Tuning a minibinder against TsaE

The target is the tRNA threonylcarbamoyladenosine biosynthesis protein TsaE from Dethiobacter alkaliphilus: MEHVIYTHSEEETEQVAAELGKSLFPGAVVLLQGDLGAGKTVFARGVGQGLGVATHIQSPTFTLMNAHQGRIPFYHFDLYRLESEEELFELGMEEYLDGDGVSLLEWAEKFPEYFTLPVLQVTIEVLSATKRRLVLRAEAGPYEQVITALAAGGTKR

The starting design is an 89-residue helical minibinder: GPLTPAEREKMRETIEALFRRGKKTFFLMIRAGDSDEKVYRHADKHVAFALRYAGSDAELRRLVLDSAAQLYRDLEAEMRKVAAERAAQ

Predicted complex (target, then binder):
Amino acid sequence: MEHVIYTHSEEETEQVAAELGKSLFPGAVVLLQGDLGAGKTVFARGVGQGLGVATHIQSPTFTLMNAHQGRIPFYHFDLYRLESEEELFELGMEEYLDGDGVSLLEWAEKFPEYFTLPVLQVTIEVLSATKRRLVLRAEAGPYEQVITALAAGGTKR
Amino acid sequence: GPLTPAEREKMRETIEALFRRGKKTFFLMIRAGDSDEKVYRHADKHVAFALRYAGSDAELRRLVLDSAAQLYRDLEAEMRKVAAERAAQ
Repeated sequence: MEHVIYTHSEEETEQVAAELGKSLFPGAVVLLQGDLGAGKTVFARGVGQGLGVATHIQSPTFTLMNAHQGRIPFYHFDLYRLESEEELFELGMEEYLDGDGVSLLEWAEKFPEYFTLPVLQVTIEVLSATKRRLVLRAEAGPYEQVITALAAGGTKR
Repeated sequence: GPLTPAEREKMRETIEALFRRGKKTFFLMIRAGDSDEKVYRHADKHVAFALRYAGSDAELRRLVLDSAAQLYRDLEAEMRKVAAERAAQ
């Protein structure tokens, strides 16, 4: 399943991400892809808002992972600095992914063979200074239901 | 080179976590109405990943194969359970 959403501001991107966060379930894995400056941190902040996270959210490039607490745990990863799958195992990634929280991972496309279980893939494409194209992809029913709920709930115009 | 006992124990724990995550994910797929074929396709990829992680260590490979056999039995049982539940509606 693929669903495309266009946004025209950071606020709109954040609002779409918040609606998505309301539908995420325990153990969900979200892979967030986009170029530097595409709005990945804006999207991650939105997801946190939808989960009820009150703490400030910023990319954990140097800490590798930030843990937050919403209605369920929210684990925010940035894999940019990692160089191998062995480092993912040393980080204890499988323990966090095995948990009952939501895991959102930036730069996960660096390790395409590591993520063998179904995920929600979100790609942010820059169309202009203010406009983004959000592409949501899923192949498994639990994640397809999240996409369908987002599409059926309607983005407010 | 050969794994130390501590390294093997860490890898054993990781393999156990992989199969717990796999089972949870595949059960969610079954209950969400994914086809048996789709569930088995994803399970096969996940087992292949676990075998690659185990590498050449005989004890870890045996753990993966035993865990995979149990996983497939659990998936079949859950598929039958969900089908029976839906037929009773």

The site combines an acidic stretch of the target (Glu85, Glu94, Glu95, Asp98 and Asp100) with nonpolar surface from Phe25, Phe89, the loop from Tyr114 to Pro118, and the turn from Ala140 to Pro142. The binder's first helix runs across this site, presenting Arg20, Arg21 and Lys24 to the acids. Its second helix lies against the target's Phe89 and the Tyr114 to Pro118 loop.

All structures and binding outcomes here come from computation, and none has been measured. Each variant is made from the best design so far, called the parent, and compared with it.

1. The pair A6E and L28R is expected to hurt binding badly. The variant cannot be placed on the target with confidence, so only the parent's contacts offer clues. Ala6, in the binder's first helix, has no steady contact with the target, while Leu28, further along that helix, rests against the target's Phe25. Putting a charged arginine at this nonpolar contact is a plausible cause, but the two changes cannot be separated. Neither is kept.

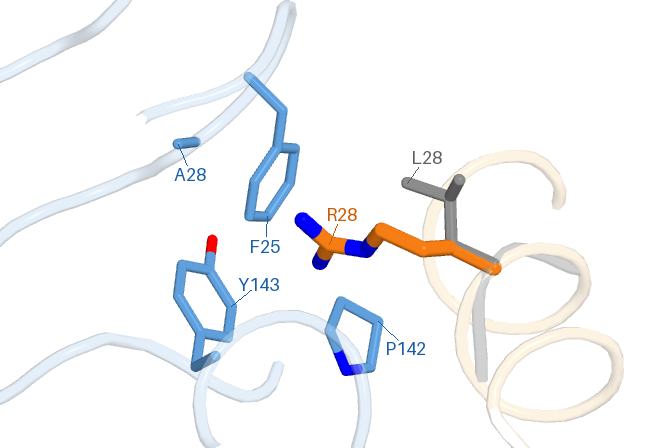
L28R near the target's Phe25, Pro142 and Tyr143, with the variant laid onto the parent's pose, the old side chain in gray, the new one in orange and target residues in blue. Throughout, dashed lines are the polar contacts of just the one model drawn; the description keeps to bonds found in a majority of the models.

2. Combining K24R with L28R is also expected to hurt severely, and again no reliable bound pose emerges. In the parent, the binder's Lys24 forms salt bridges with the target's Asp98 and Asp100 and a hydrogen bond to the Asp98 backbone. Arginine preserves the charge but alters the reach and shape of the side chain. Since L28R appears in both variants so far, suspicion falls on it, although K24R may contribute. The parent stays.

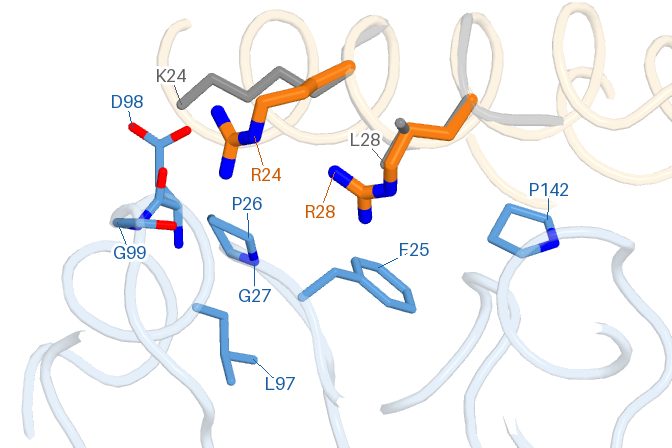
K24R and L28R, laid onto the parent's pose, with the target's Phe25, Asp98, Gly99 and Pro142.

3. On its own, F26L is expected to hurt a great deal. Phe26, in the binder's first helix, lies against the target's Leu117, and leucine still touches that residue. The losses appear next door: the binder's Lys24 gives up its salt bridge with Asp98, and its Thr25 no longer meets Pro118. The phenyl ring may help seat this part of the helix in a way that the smaller leucine cannot. Phe26 is retained.

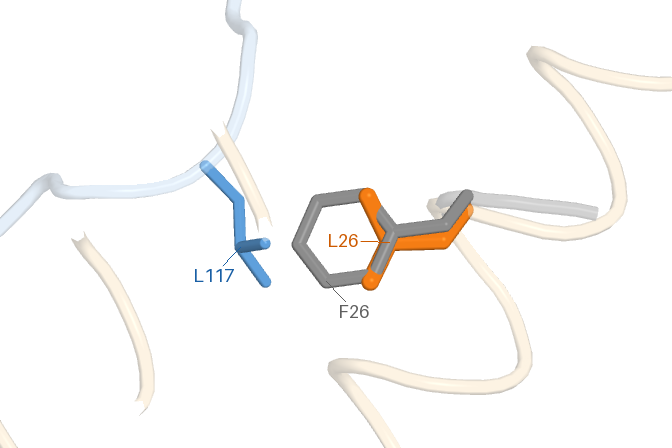
F26L beside the target's Leu117.

4. K24R together with K81R is expected to hurt heavily. Position 81, in the binder's third helix, makes no steady target contact with either side chain. Arg24 hydrogen bonds to the backbone of the target's Asp98 and Gly99 and keeps the Asp100 salt bridge, but loses the one with Asp98. The binder's Arg21 also loses its salt bridge with Glu94. These shifts make K24R the likelier cause, though it is not isolated, and suggest that the same charge in a different shape can upset a network of ion pairs. Both changes are dropped.

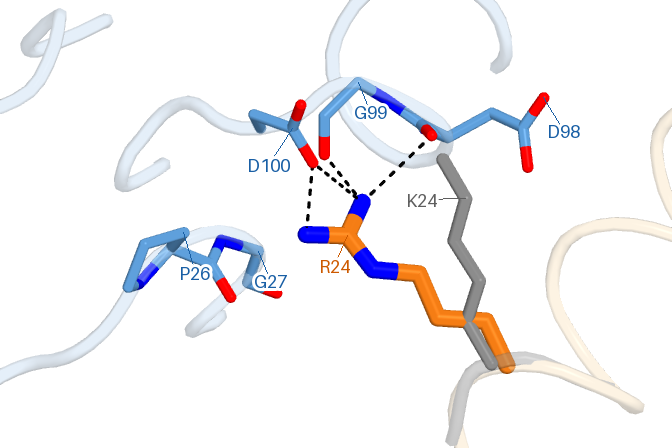
K24R with the target's Asp98, Gly99 and Asp100.

5. With F49M, the change is expected to hurt greatly. Phe49, in the binder's second helix, touches the target's Phe89, Tyr114 and Thr116, spanning two separate parts of the site. Methionine keeps the contacts with Tyr114 and Thr116 but loses Phe89. A flexible nonpolar chain seems a poor substitute for a broad, rigid ring between two aromatic neighbors. The parent is unchanged.

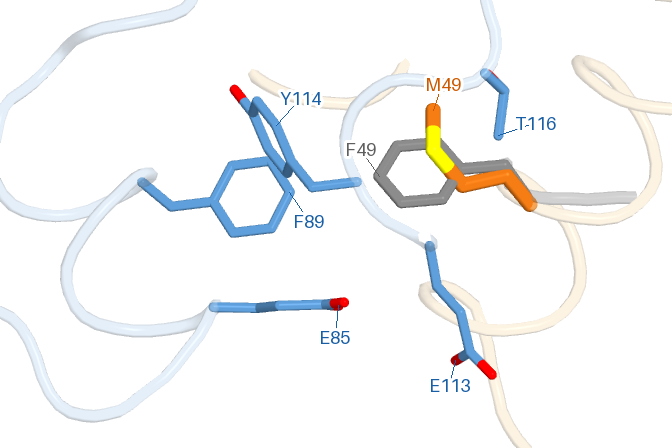
F49M among the target's Phe89, Tyr114 and Thr116.

6. A17N and R52K together are expected to make little difference. Ala17, in the binder's first helix, sits against the target's Glu94, whereas asparagine only grazes Glu94, Glu95 and Asp98. In the second helix, replacing Arg52 with lysine moves a salt bridge from the target's Glu85 to Glu113. Both changes could be neutral, or their effects could cancel. This variant does not replace the parent.

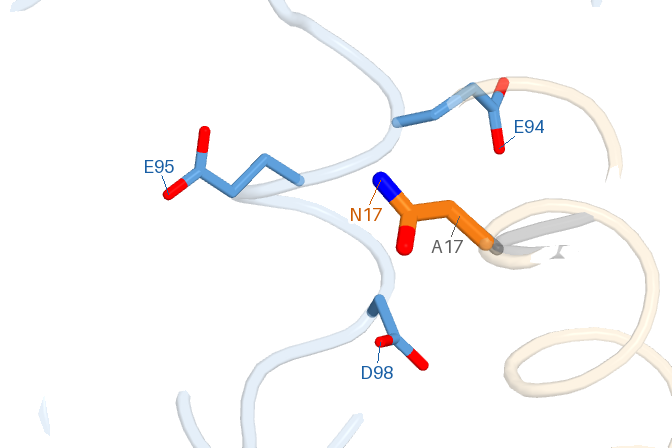
A17N near the target's Glu94, Glu95 and Asp98.

7. The single change M29F is expected to hurt sharply. Met29, in the binder's first helix, fits against the target's Pro118 and Ala140, but with phenylalanine there the complex has no dependable pose. Methionine can bend to follow a surface, and a rigid ring may simply not fit this space. Compare position 49, where the opposite swap also does poorly: two nonpolar side chains of similar size need not be interchangeable. Met29 stays.

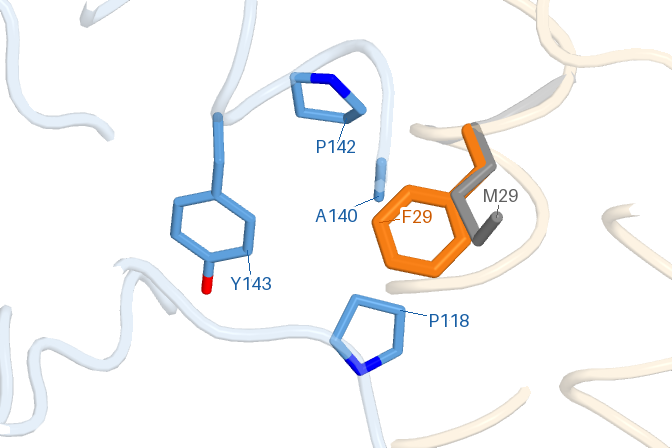
M29F, laid onto the parent's pose, with the target's Pro118, Ala140 and Pro142.

8. Making T25V and F26Y at once is expected to hurt considerably. These neighbors in the binder's first helix keep their partners, with Val25 on the target's Pro118 and Tyr26 on Leu117. As with F26L, however, the binder's Lys24 loses its salt bridge with Asp98. Removing one hydroxyl and adding another may shift the helix, but the contacts do not show which change is responsible. Neither is carried forward.

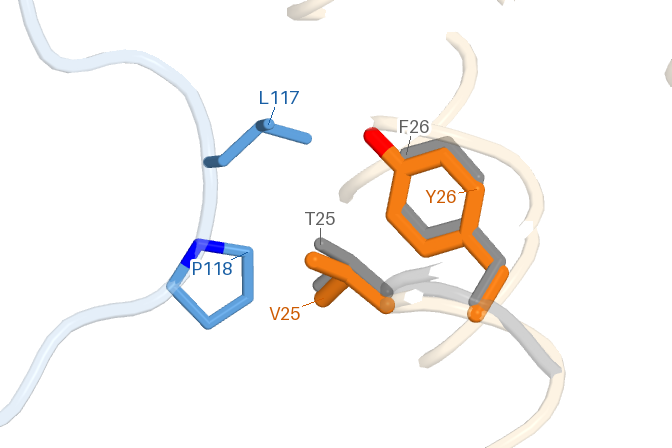
T25V and F26Y against the target's Leu117 and Pro118.

9. H46F is expected to hurt. His46, in the binder's second helix, hydrogen bonds to the target's Thr116 and leans on Leu117. Phenylalanine preserves the nonpolar contact but has no ring nitrogen for the hydrogen bond. Elsewhere, the binder's Lys38 gains a salt bridge with Glu144, while Arg21 and Lys24 lose theirs with Glu94 and Asp98, and Asp34 comes away from Ala140. The histidine's directional bond probably helps align the whole binder, and His46 is kept.

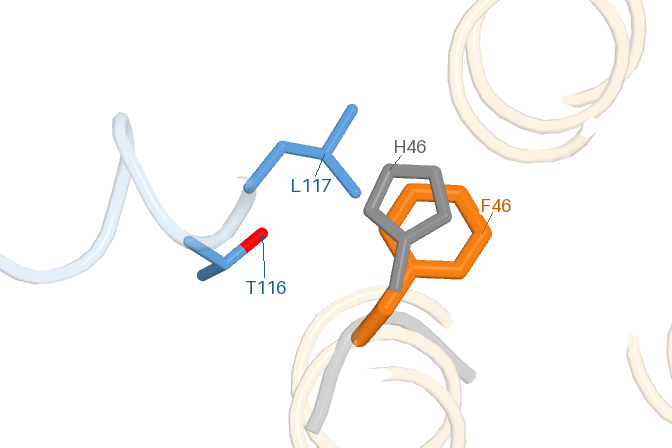
H46F next to the target's Thr116 and Leu117.

10. R52K by itself is expected to help. As in variant 6, the binder's residue 52 trades a salt bridge with the target's Glu85 for one with Glu113. The shorter lysine may pair more comfortably with its new partner, though exchanging one ion pair for another does not fully explain the gain. The comparison also suggests that A17N cancelled this benefit earlier, perhaps because alanine fits more closely against Glu94. This variant becomes the parent.

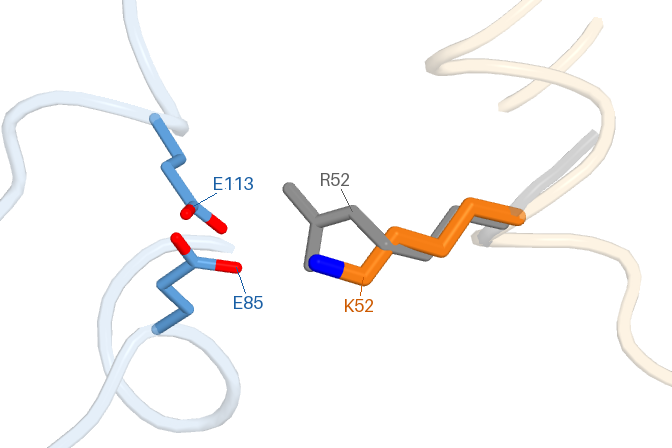
R52K with the target's Glu85 and Glu113.

11. The changes T14S and A32S are expected to hurt substantially. They lie toward opposite ends of the binder's first helix. In the current parent, Thr14 touches the target's Phe89 and Glu94, while serine, lacking the methyl group, reaches only Phe89. Ser32 still meets Gly141 and Pro142, as alanine does, but brings a hydroxyl to a largely nonpolar contact. The binder's Arg20 also stops packing against Asp98. Either serine could be costly, and both are discarded.

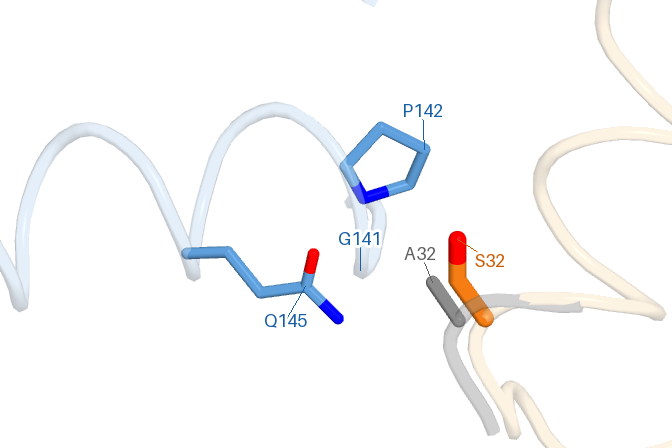
A32S beside the target's Gly141, Pro142 and Gln145.

12. Next comes L18M, which is expected to help. Leu18, in the binder's first helix, touches only the target's Glu94. Methionine holds that contact and extends to Phe89, and the binder's Thr14 gains a hydrogen bond to Glu95. A longer, unbranched side chain appears to reach aromatic surface that leucine leaves unused, and methionine's sulfur is generally well suited to lying against a ring. The new parent carries L18M and R52K.

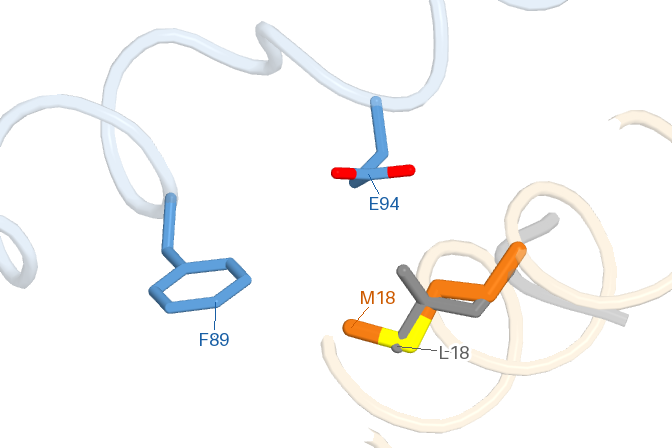
L18M with the target's Phe89 and Glu94.

13. K24Q is expected to hurt by a wide margin. The binder's Lys24 makes salt bridges with the target's Asp98 and Asp100 and a hydrogen bond to the Asp98 backbone. Neutral glutamine loses all three and bonds to the backbone of Pro26 instead, while the binder's Arg21 gains some packing against Glu94. The lost charge is the likely reason. Given the arginine variants, the position seems to need lysine's shape as well, so Lys24 remains.

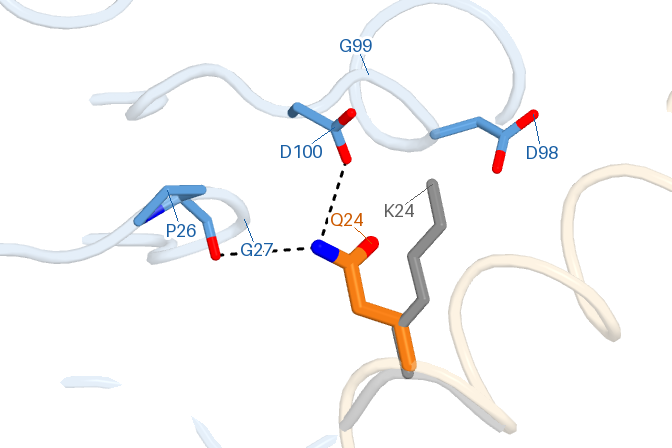
K24Q near the target's Pro26, Asp98 and Asp100.

14. Together, H42W and A50I are expected to help. Both lie in the binder's second helix. His42 touches only the target's Pro118, whereas the larger tryptophan ring spreads over Thr116, Leu117, Pro118 and Glu139. Position 50 has no steady target contact before or after, and the binder's Ala17 loses a contact with Glu95. The wider coverage by Trp42 is the most visible explanation, but Ile50 could contribute through packing within the binder. Both changes pass into the new parent.

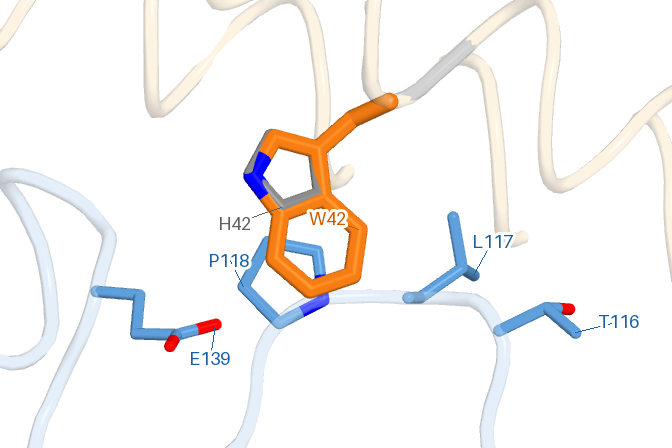
H42W against the target's Thr116, Leu117, Pro118 and Glu139.

15. T25S is expected to leave binding about where it is. Thr25, in the binder's first helix, rests on the target's Pro118, and serine contacts the adjacent Leu117 instead. The threonine methyl group seems dispensable here, perhaps because a small side chain can meet either residue of this loop. With no gain predicted, the parent keeps Thr25.

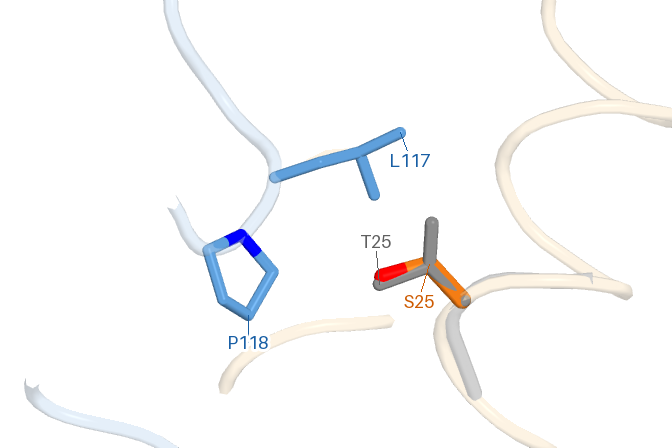
T25S beside the target's Leu117 and Pro118.

The best design is variant 14, which carries L18M, H42W, A50I and R52K. Its modelled interface is confident, and it is predicted to bind far better than the starting design. Its sequence is: GPLTPAEREKMRETIEAMFRRGKKTFFLMIRAGDSDEKVYRWADKHVAFILKYAGSDAELRRLVLDSAAQLYRDLEAEMRKVAAERAAQ

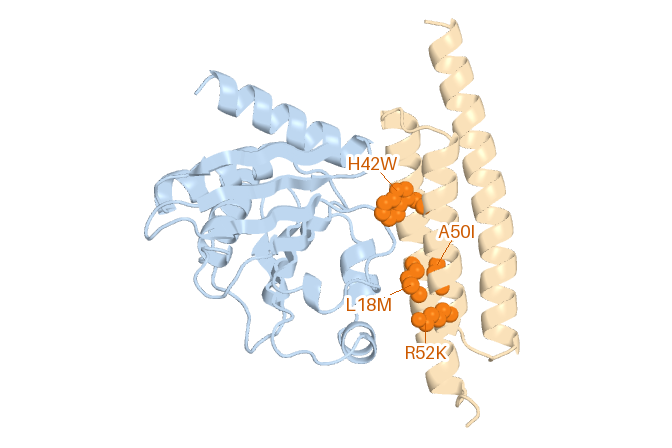
The final complex, with the target in pale blue, the binder in pale orange and the side chains that differ from the start as orange spheres.

Against this target, the predictions favor a binder that pairs positive charges with the acidic stretch and fits closely over the nonpolar surface beside it. The binder's Arg20, Arg21 and Lys24 supply the charges for the target's Glu94 and Asp98. The salt bridge from Lys24 to Asp98 is especially informative, as it disappears in several variants predicted to bind less well. Lysine is also preferred to arginine at binder position 52, although its bridge to Glu113 is not a steady contact in the final model.

For the nonpolar surface, the predictions favor a binder with methionine at 18 and phenylalanine at 49 against the target's Phe89, phenylalanine at 26 on Leu117, and flexible methionine at 29 by Pro118 and Ala140. Histidine at 46 provides the hydrogen bond to Thr116. Tryptophan at 42, tested only with Ile50, covers the same loop broadly, and position 25 accepts threonine or serine.

The changes to avoid, by these predictions, are loss of the charge at binder position 24, leucine at 26, methionine at 49, and phenylalanine at 29 or 46. Evidence from paired changes, which is less certain, also argues against arginine at 24 or 28, asparagine at 17, valine at 25 with tyrosine at 26, and serines at 14 and 32.